# Tuning a minibinder against a Corynebacterium RNA polymerase protein

An arginine sits on one of the target's helices, at a site it shares with several leucines, a pair of histidines and a tryptophan. Its side chain offers a binder both a positive charge and a long, partly greasy stem. The target is an RNA polymerase protein from Corynebacterium, possibly a single domain, and the binder is a helical miniprotein of 63 residues.

Target sequence: MEHVDFTQAYREHYPAVLAFLRRRVPAERAEDLAAETFARAWRNFETVKGPVLPWFYGVARNVMREYYRKESSTPELDTIDDHDSVGVDFSPNVDLSLDINRALLTLGTADREILTLHAWEGLSAAEIAATLNLSAVNARVRLHRARTRLAEALEKTS

Starting binder: SILERLRSIDSPEALYEFLKRAVIELADADDDDDEDEEDFRFALLMLLHFARDPDFFERFRRQ

Structure prediction before any mutation:
């Protein structure tokens, strides 16, 4: 395992981790959850195996899930920002937004999560495996399944 | 290319339908086809931006 300087990794990856959280939690909470993410990452940094950024996303995911568990809501639903999309009625794209958001709502929470990691964070199946603690093969299968289910849902909501 | 076709789109409705069709058609691409997998990711990314950002179409056109 290569030695990785935590301070350098923190400075390099803080913007990406903040963006991950800002896409999934209320704006006023994102910086606090990023701070908690890196506090935990610092304490556990010697356990890192493989790429650092997907591992940081894994830590942030756990922090976010704990945040939503304390709020007693379904975290996966809020992870996709469905609440923001449902309330968006102020642009010429409102009806089009509803189609994709309705399709995402018909997916299971795991499918939505893997698709957004792929699209927003740009993770390959191998990187998703590191974030979600899956085998590389399992991550590829789940990503392909999620892609297929999204396509089917989009056809039904059009 | 997908980028060239995107430049000719002049309305939010046409852009959304193009991205939606691309996601649907590319969803069944083989795992070994890197170009199709990358195009799927790109189309999905743009569709998600479209859904979250009311100014996305205008920013896209300026590029």
């Amino acid at each position: 395992m290569e030695h990785v300087d935590f301070t350098q990794a923190y400075r390099e990856h803080y913007p990406a981790v903040l963006a991950f959280l800002r896409r999934r939690v209320p704006a006023e909470r994102a910086e606090d959850l990023a701070a908690e993410t890196f506090a935990r990452a610092w304490r556990n940094f010697e356990t890192v195996k493989g790429p650092v950024l997907p591992w940081f996303y894994g830590v942030a995911r756990n922090v976010m899930r704990e945040y939503y568990r304390k709020e007693s809501s379904t975290p996966e639903l809020d992870t996709i920002d469905d609440h923001d999309s449902v309330g968006v009625d102020f642009s010429p794209n409102v009806d089009l937004s509803l189609d994709i958001n309705r399709a995402l709502l018909t997916l299971g929470t795991a499918d939505r999560e893997i698709l957004t990691l792929h699209a927003w964070e740009g993770l390959s199946a191998a990187e998703i495996a590191a974030t979600l603690n899956l085998s590389a093969v399992n991550a590829r299968v789940r990503l392909h399944r999620a892609r297929t289910r999204l396509a089917e849902a989009l056809e039904k909501t059009s | 290319s997908i980028l060239e076709r995107l430049r000719s789109i002049d309305s939010p409705e046409a852009l959304y339908e193009f991205l939606k069709r691309a996601v649907i058609e590319l969803a069944d691409a083989d795992d070994d086809d890197d170009e199709d997998e990358e195009d799927f990711r790109f189309a999905l990314l743009m569709l998600l931006h479209f859904a979250r950002d009311p100014d996305f179409f205008e920013r896209f056109r300026r590029q």

All structures and binding outcomes here were computed, and none was measured. A script chose the mutations, applying each set to the baseline, the best design up to that point. Mutated residues belong to the binder, and the partners they touch belong to the target.

## 1. I24E, A27S, A29I and F40A

On the binder's second helix, Ile24 lay against target Ala151, Leu154 and Glu155, while Ala27 touched Arg147 and hydrogen-bonded to it through its backbone. Ala29, in a loop, grazed His144 and Arg147. Phe40, on the third helix, rested on Leu115, His118 and Arg147.

Predicted affinity fell sharply, and the mutant was dropped. The pose shifted, positions 27, 29 and 40 largely left the interface, and Glu24 sat near target Glu155. Lost packing and charge repulsion probably both hurt, though their effects could not be separated.

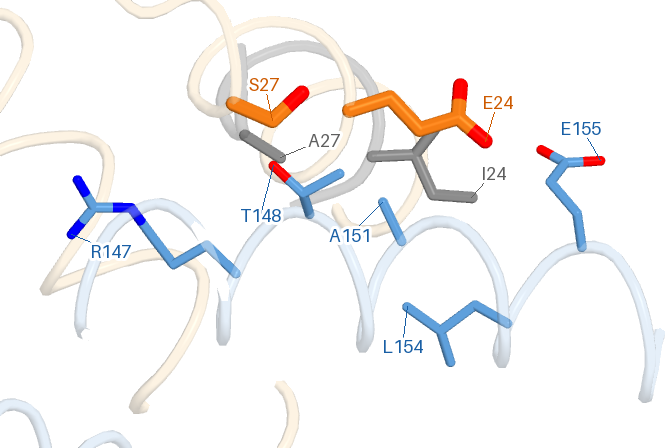
I24E and A27S near target Arg147, Ala151, Leu154 and Glu155, with old side chains gray, new ones orange and target residues blue. The close-ups each come from a single predicted structure, whose polar contacts are dashed; the text counts only contacts that most of the models share.

## 2. Y16Q, F40Y, R41V and F50V

Tyr16, on the second helix, covered target Leu96, Asp99 and Ile100 and hydrogen-bonded to the backbone there. On the third, Phe40 met Leu115, His118 and Arg147, Arg41 touched His118 and Gly122 and bonded to the Ala119 backbone, and Phe50 met Asn93 and Leu96.

The model had this mutant binding far less readily, so it was discarded. Tyr40 still reached His118 and Arg147, but Gln16 kept only Ile100, Val41 kept only His118, and Val50 merely brushed Ile100. The smaller side chains likely left too much surface uncovered, though no single one could be blamed.

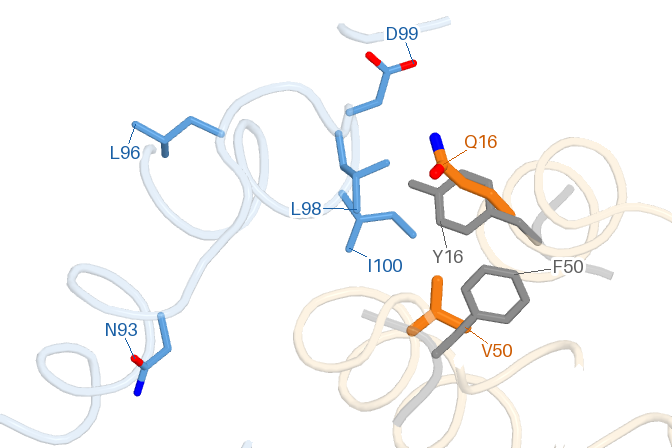
Y16Q and F50V beside target Asn93, Leu96, Asp99 and Ile100.

## 3. F40K

Here only Phe40 changed, replacing the ring that lay against target Leu115, His118 and Arg147.

With lysine, the computed interaction was strongly disfavoured, and phenylalanine stayed. Lys40 lost Leu115 and His118 and brought a positive charge close to Arg147. An aromatic face can lie comfortably against an arginine, whereas lysine probably repelled it and filled the space poorly.

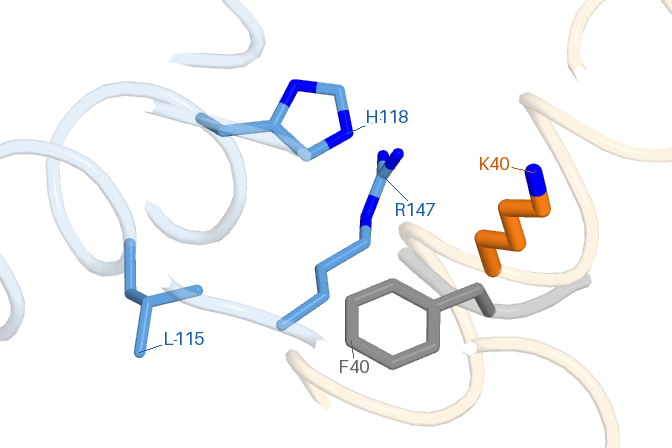
F40K with target Leu115, His118 and Arg147.

## 4. F50W

Phe50, late in the third helix, leaned on target Asn93 and Leu96.

The F50W binder was predicted to outbind the baseline and took its place. Trp50 spread over Leu96, Ser97 and Ile100, with a hydrogen bond from its backbone to Ser97. The broader ring plausibly covered this largely nonpolar patch more completely. Elsewhere, binder Leu48 picked up target Leu104, while Phe40 lost Leu115.

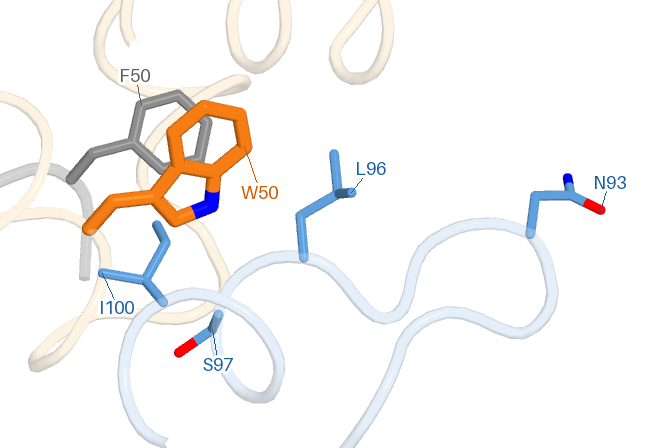
F50W among target Asn93, Leu96, Ser97 and Ile100.

## 5. F40W

In the new baseline, Phe40 touched target His118 and Arg147.

Modelled affinity worsened, and the mutation was not kept. Trp40 held both partners and regained Leu115, while binder Leu45 lost target Ala119. The bulkier ring may have unsettled its neighbours, but the contacts did not clearly explain the decline.

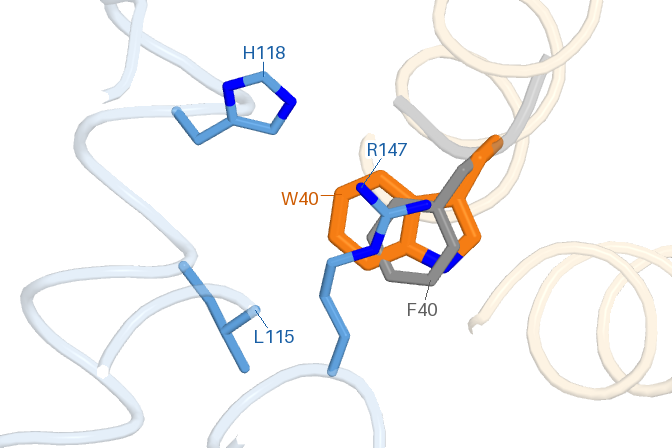
F40W next to target Leu115, His118 and Arg147.

## 6. P12A, D31E, E38R and F40Y

Pro12, at the start of the second helix, only skimmed target Leu96. Neither Asp31, in a loop, nor Glu38, on the third helix, had a steady partner. Phe40 rested on His118 and Arg147.

This mutant was expected to bind more readily, and all four mutations entered the baseline. Glu31, a carbon longer than aspartate, formed a salt bridge with target Arg140. Tyr40 kept the old ring's partners, Ala12 grazed Asn93 and Leu96, and Arg38 remained free. The bridge was a tempting explanation, but no mutation was isolated. Tyrosine at 40 had now appeared in both a losing and a winning combination.

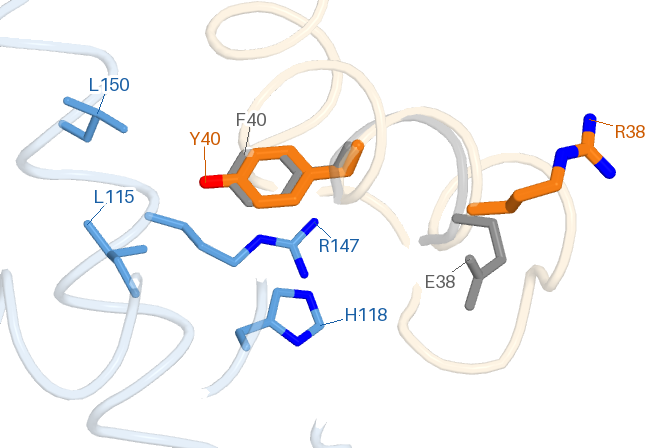
F40Y and E38R, shown with target Leu115, His118, Arg147 and Leu150.

## 7. K20E, L26F, D28R and P54Q

On the second helix, Lys20 lay along target Leu154, and the backbone of Leu26 bonded to Arg147. In the loops, Asp28 touched and hydrogen-bonded to His144, and Pro54 sat on Val94.

Under these mutations, binding was predicted to be heavily disfavoured, and none was retained. Glu20 still touched Leu154 but came near the like charge of Asp99. Phe26 preserved its backbone bond, although neighbouring Ala27 lost its own to Arg147. Arg28 had no steady partner, and Gln54 only brushed Asn93. Repulsion at position 20 was one plausible cause among several.

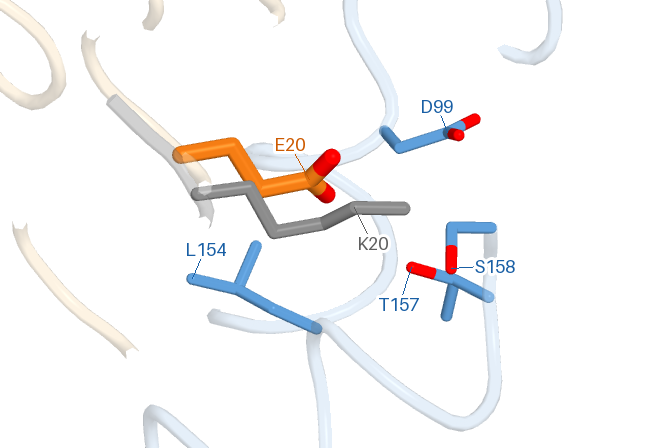
K20E with target Asp99, Leu154, Thr157 and Ser158.

## 8. D36A

Asp36, early in the third helix, had no lasting contact with the target.

The alanine mutant roughly matched the baseline in predicted binding and was not adopted. Ala36 found no partner either, so this charge seemed to matter little.

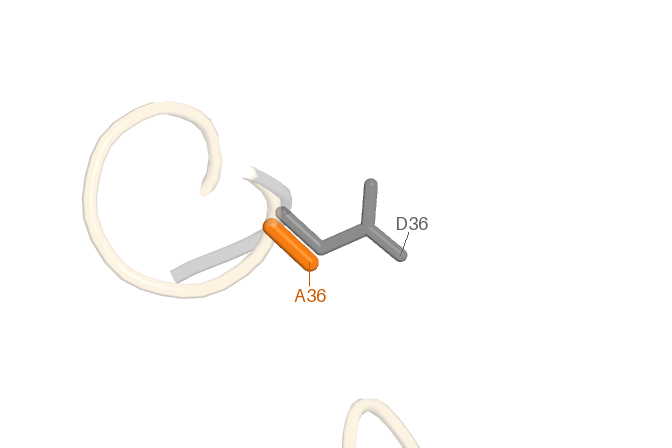
D36A, with no target residue close enough to draw.

## 9. S11T

Ser11 sat in the loop before the second helix, clear of the target.

Computed affinity held about level, and serine stayed. Thr11 also made no steady contact, which probably left its extra methyl group little to contribute.

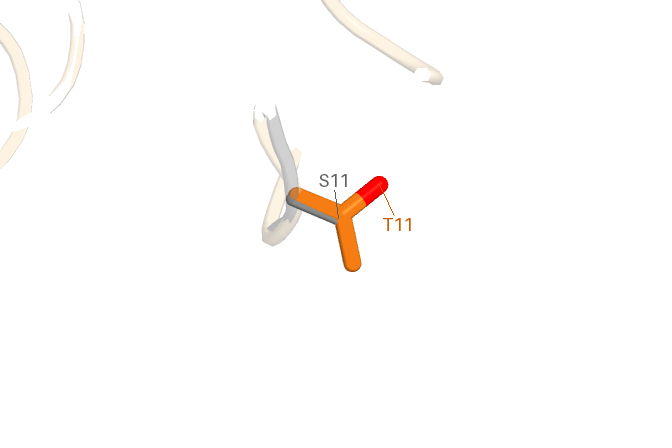
S11T, with no target residue near enough to show.

## 10. D28G

Asp28, just past the second helix, rested against target His144 and hydrogen-bonded to it.

The mutant was predicted to bind much as before, so the baseline stood. Gly28 gave up His144, and binder Pro54 lost target Val94. Both contacts appeared dispensable, perhaps because polar bonds and light packing at an interface's edge often add little.

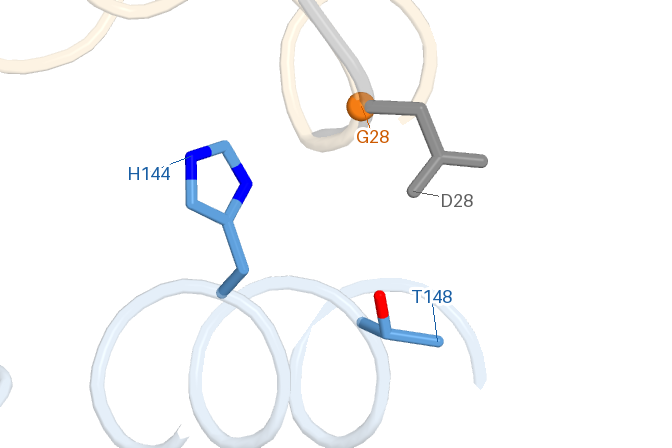
D28G near target His144 and Thr148.

## 11. I24Y

Ile24 nestled against target Ala151, Leu154 and Glu155.

With tyrosine, the modelled interaction was essentially unaffected, and isoleucine was retained. Tyr24 touched only Ala151. Nearby, binder Val23 traded target Leu154 for Ala151, and the Ala27 backbone bonded to His144. Gains and losses may have cancelled out.

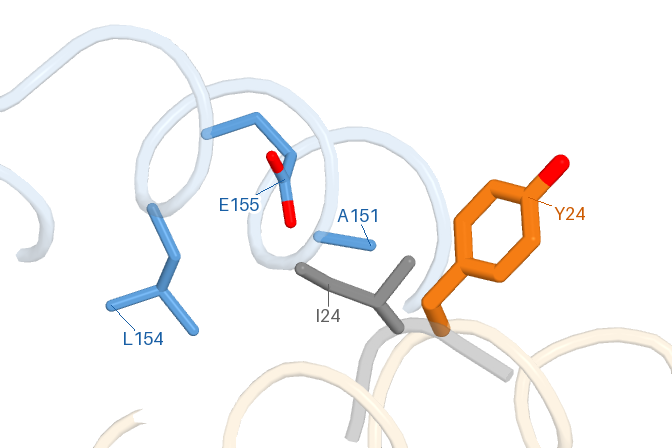
I24Y against target Ala151, Leu154 and Glu155.

## 12. A27W, Y40E, A51H and P54S

Ala27 touched target Arg147 and bonded to it through its backbone, while Tyr40 met His118 and Arg147. Ala51, on the third helix, sat on Ile100 with backbone bonds to Ser97 and Asn101. Pro54 touched Val94.

This binder fell far short of the baseline in the prediction and was rejected. The model could not place it reliably, so its new contacts were unknown. Crowding where the small alanines had been, or loss of the ring at 40, could have contributed.

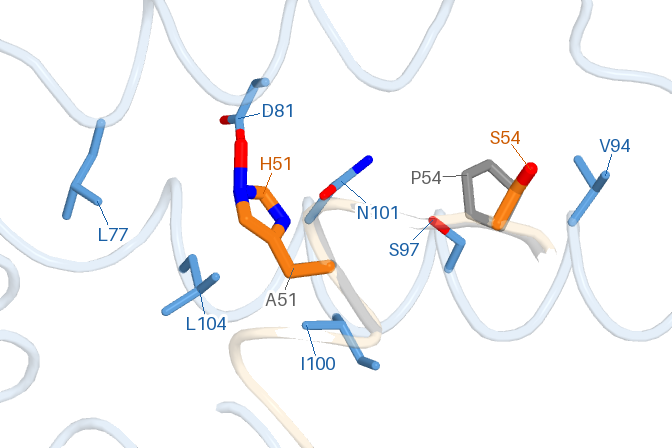
A51H and P54S, shown with target Val94, Ser97, Ile100 and Asn101.

## 13. R41M

Arg41 hydrogen-bonded to the target backbone at His118 and Ala119 and lay against Ala119 and Gly122.

Predicted affinity declined, so arginine stayed. Met41 rested on His118 and Ala119 without those bonds, and binder Tyr40 and Leu44 lost target His118 and Leu115, respectively. Methionine has much of arginine's length but, like the valine tried earlier, cannot donate side-chain hydrogen bonds. That probably loosened this end of the helix.

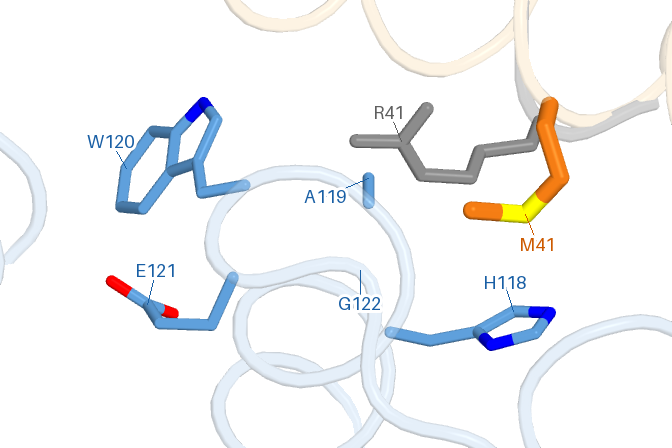
R41M beside target His118, Ala119, Trp120 and Gly122.

## 14. E58N

Glu58, on the fourth helix, made only glancing contact with target Asn93.

The mutant was computed to bind about as readily as before and was set aside. Asn58 grazed the same residue, suggesting that so light a touch was insensitive to charge.

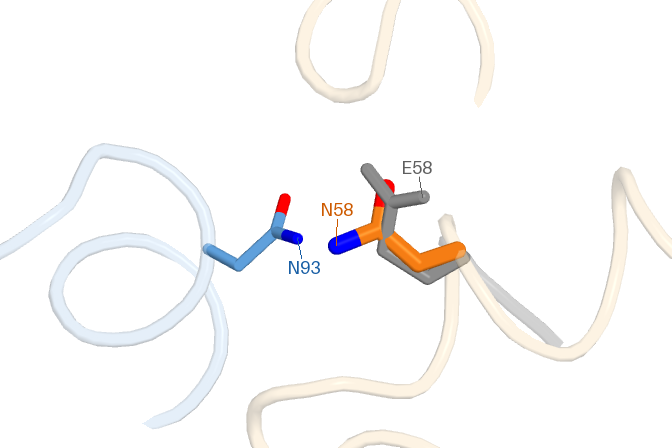
E58N near target Asn93.

## 15. E31W

Glu31 reached from its loop to touch target Arg140 and form a salt bridge with it.

Predicted binding was largely unaffected, and glutamate was kept. Trp31 lay against Arg140 and Arg147, while binder Glu37 lost its own salt bridge to Arg147. Packing a ring on the arginines may have made up for the lost charge pairs. Either way, the bridge to Arg140 looked replaceable.

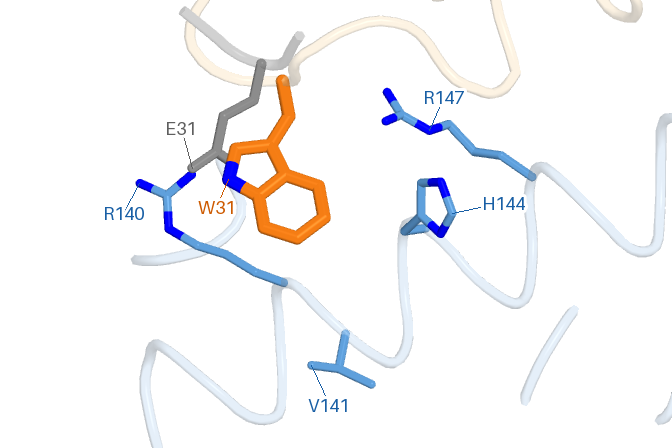
E31W with target Arg140, His144 and Arg147.

## 16. L47M

Leu47, midway along the third helix, packed against target Ile100.

The L47M binder about equalled the baseline in the model and was not carried forward. Met47 kept Ile100 and also reached Leu154. Both side chains are nonpolar and similar in size, which seemed to be enough here.

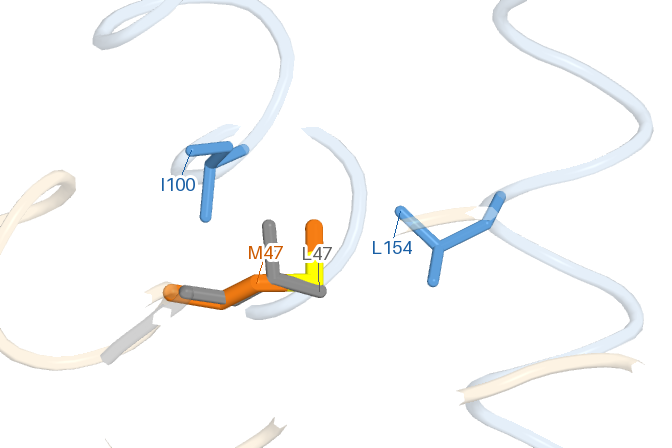
L47M with target Ile100 and Leu154.

## 17. V23I

Val23, on the second helix, sat against target Leu150 and Leu154.

Expected affinity was roughly maintained, and valine stayed. Ile23 added Ala151, but its binder neighbour Ile24 lost Leu154. The extra carbon apparently redistributed the packing without improving it.

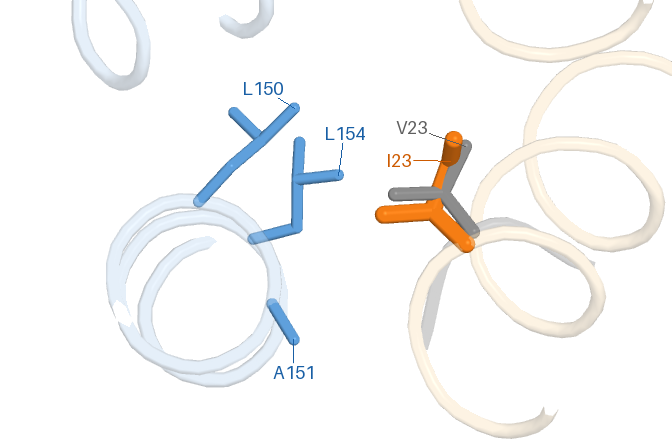
V23I among target Leu150, Ala151 and Leu154.

## 18. L6A

Leu6, on the first helix, had no steady contact with the target.

The mutant was predicted to bind more readily and became the baseline. Ala6 had no target partner either, and binder Tyr16 lost a hydrogen bond to target Thr157. The contacts did not explain the gain, which may have come from a change in the binder's own packing.

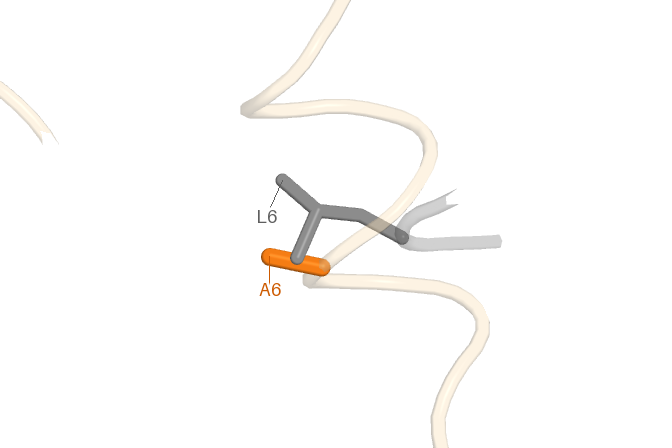
L6A, with no target residue close enough to appear.

## What the predictions favour

The best design carried L6A, P12A, D31E, E38R, F40Y and F50W. It was predicted to bind far better than the starting binder, with a confidently modelled interface.

Final binder: SILERARSIDSAEALYEFLKRAVIELADADEDDDEDERDYRFALLMLLHWARDPDFFERFRRQ

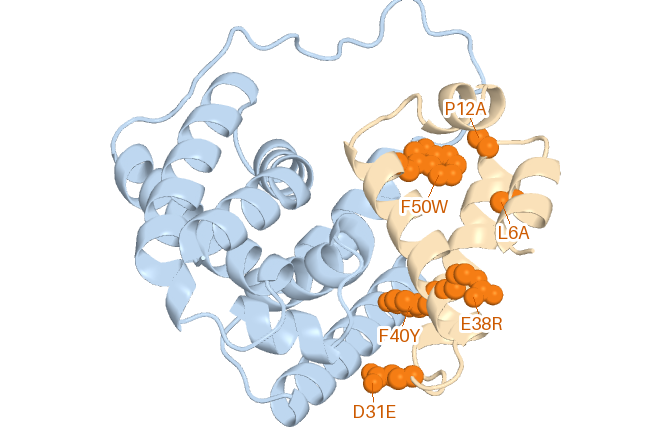
The final complex, with the target pale blue, the binder pale orange and side chains that differ from the start as orange spheres.

The binder's second and third helices carried the interface. Tyr16, Trp50, Leu47 and Ala51 gathered around target Ile100, with both rings also covering Leu96. Val23 and Ile24 met the Leu150 to Glu155 stretch, while Leu44, Leu45 and Leu48 together covered Leu115, Ala119 and Trp120. The predictions favour keeping this face largely nonpolar, with tryptophan at 50 and some freedom at 23, 24 and 47. The leucines at 44, 45 and 48 went untested.

At binder position 40, they favour phenylalanine or tyrosine against target His118 and Arg147. Next door, they favour arginine at 41, bonded to the target backbone. Target Arg147 also held the binder backbone at 26 and 27 and paired with Glu37. Position 31 accepted either glutamate or tryptophan beside Arg140, and the changes at 11, 36 and 58 made little difference, as did glycine at 28.

The clearest things to avoid are lysine or tryptophan at 40 and methionine at 41, each of which lowered predicted binding on its own. On weaker evidence from combined mutants, the predictions also discourage acids at 20 and 24, near target Asp99 and Glu155, smaller side chains at 16, 40 and 50, and bulky ones at 27 and 51.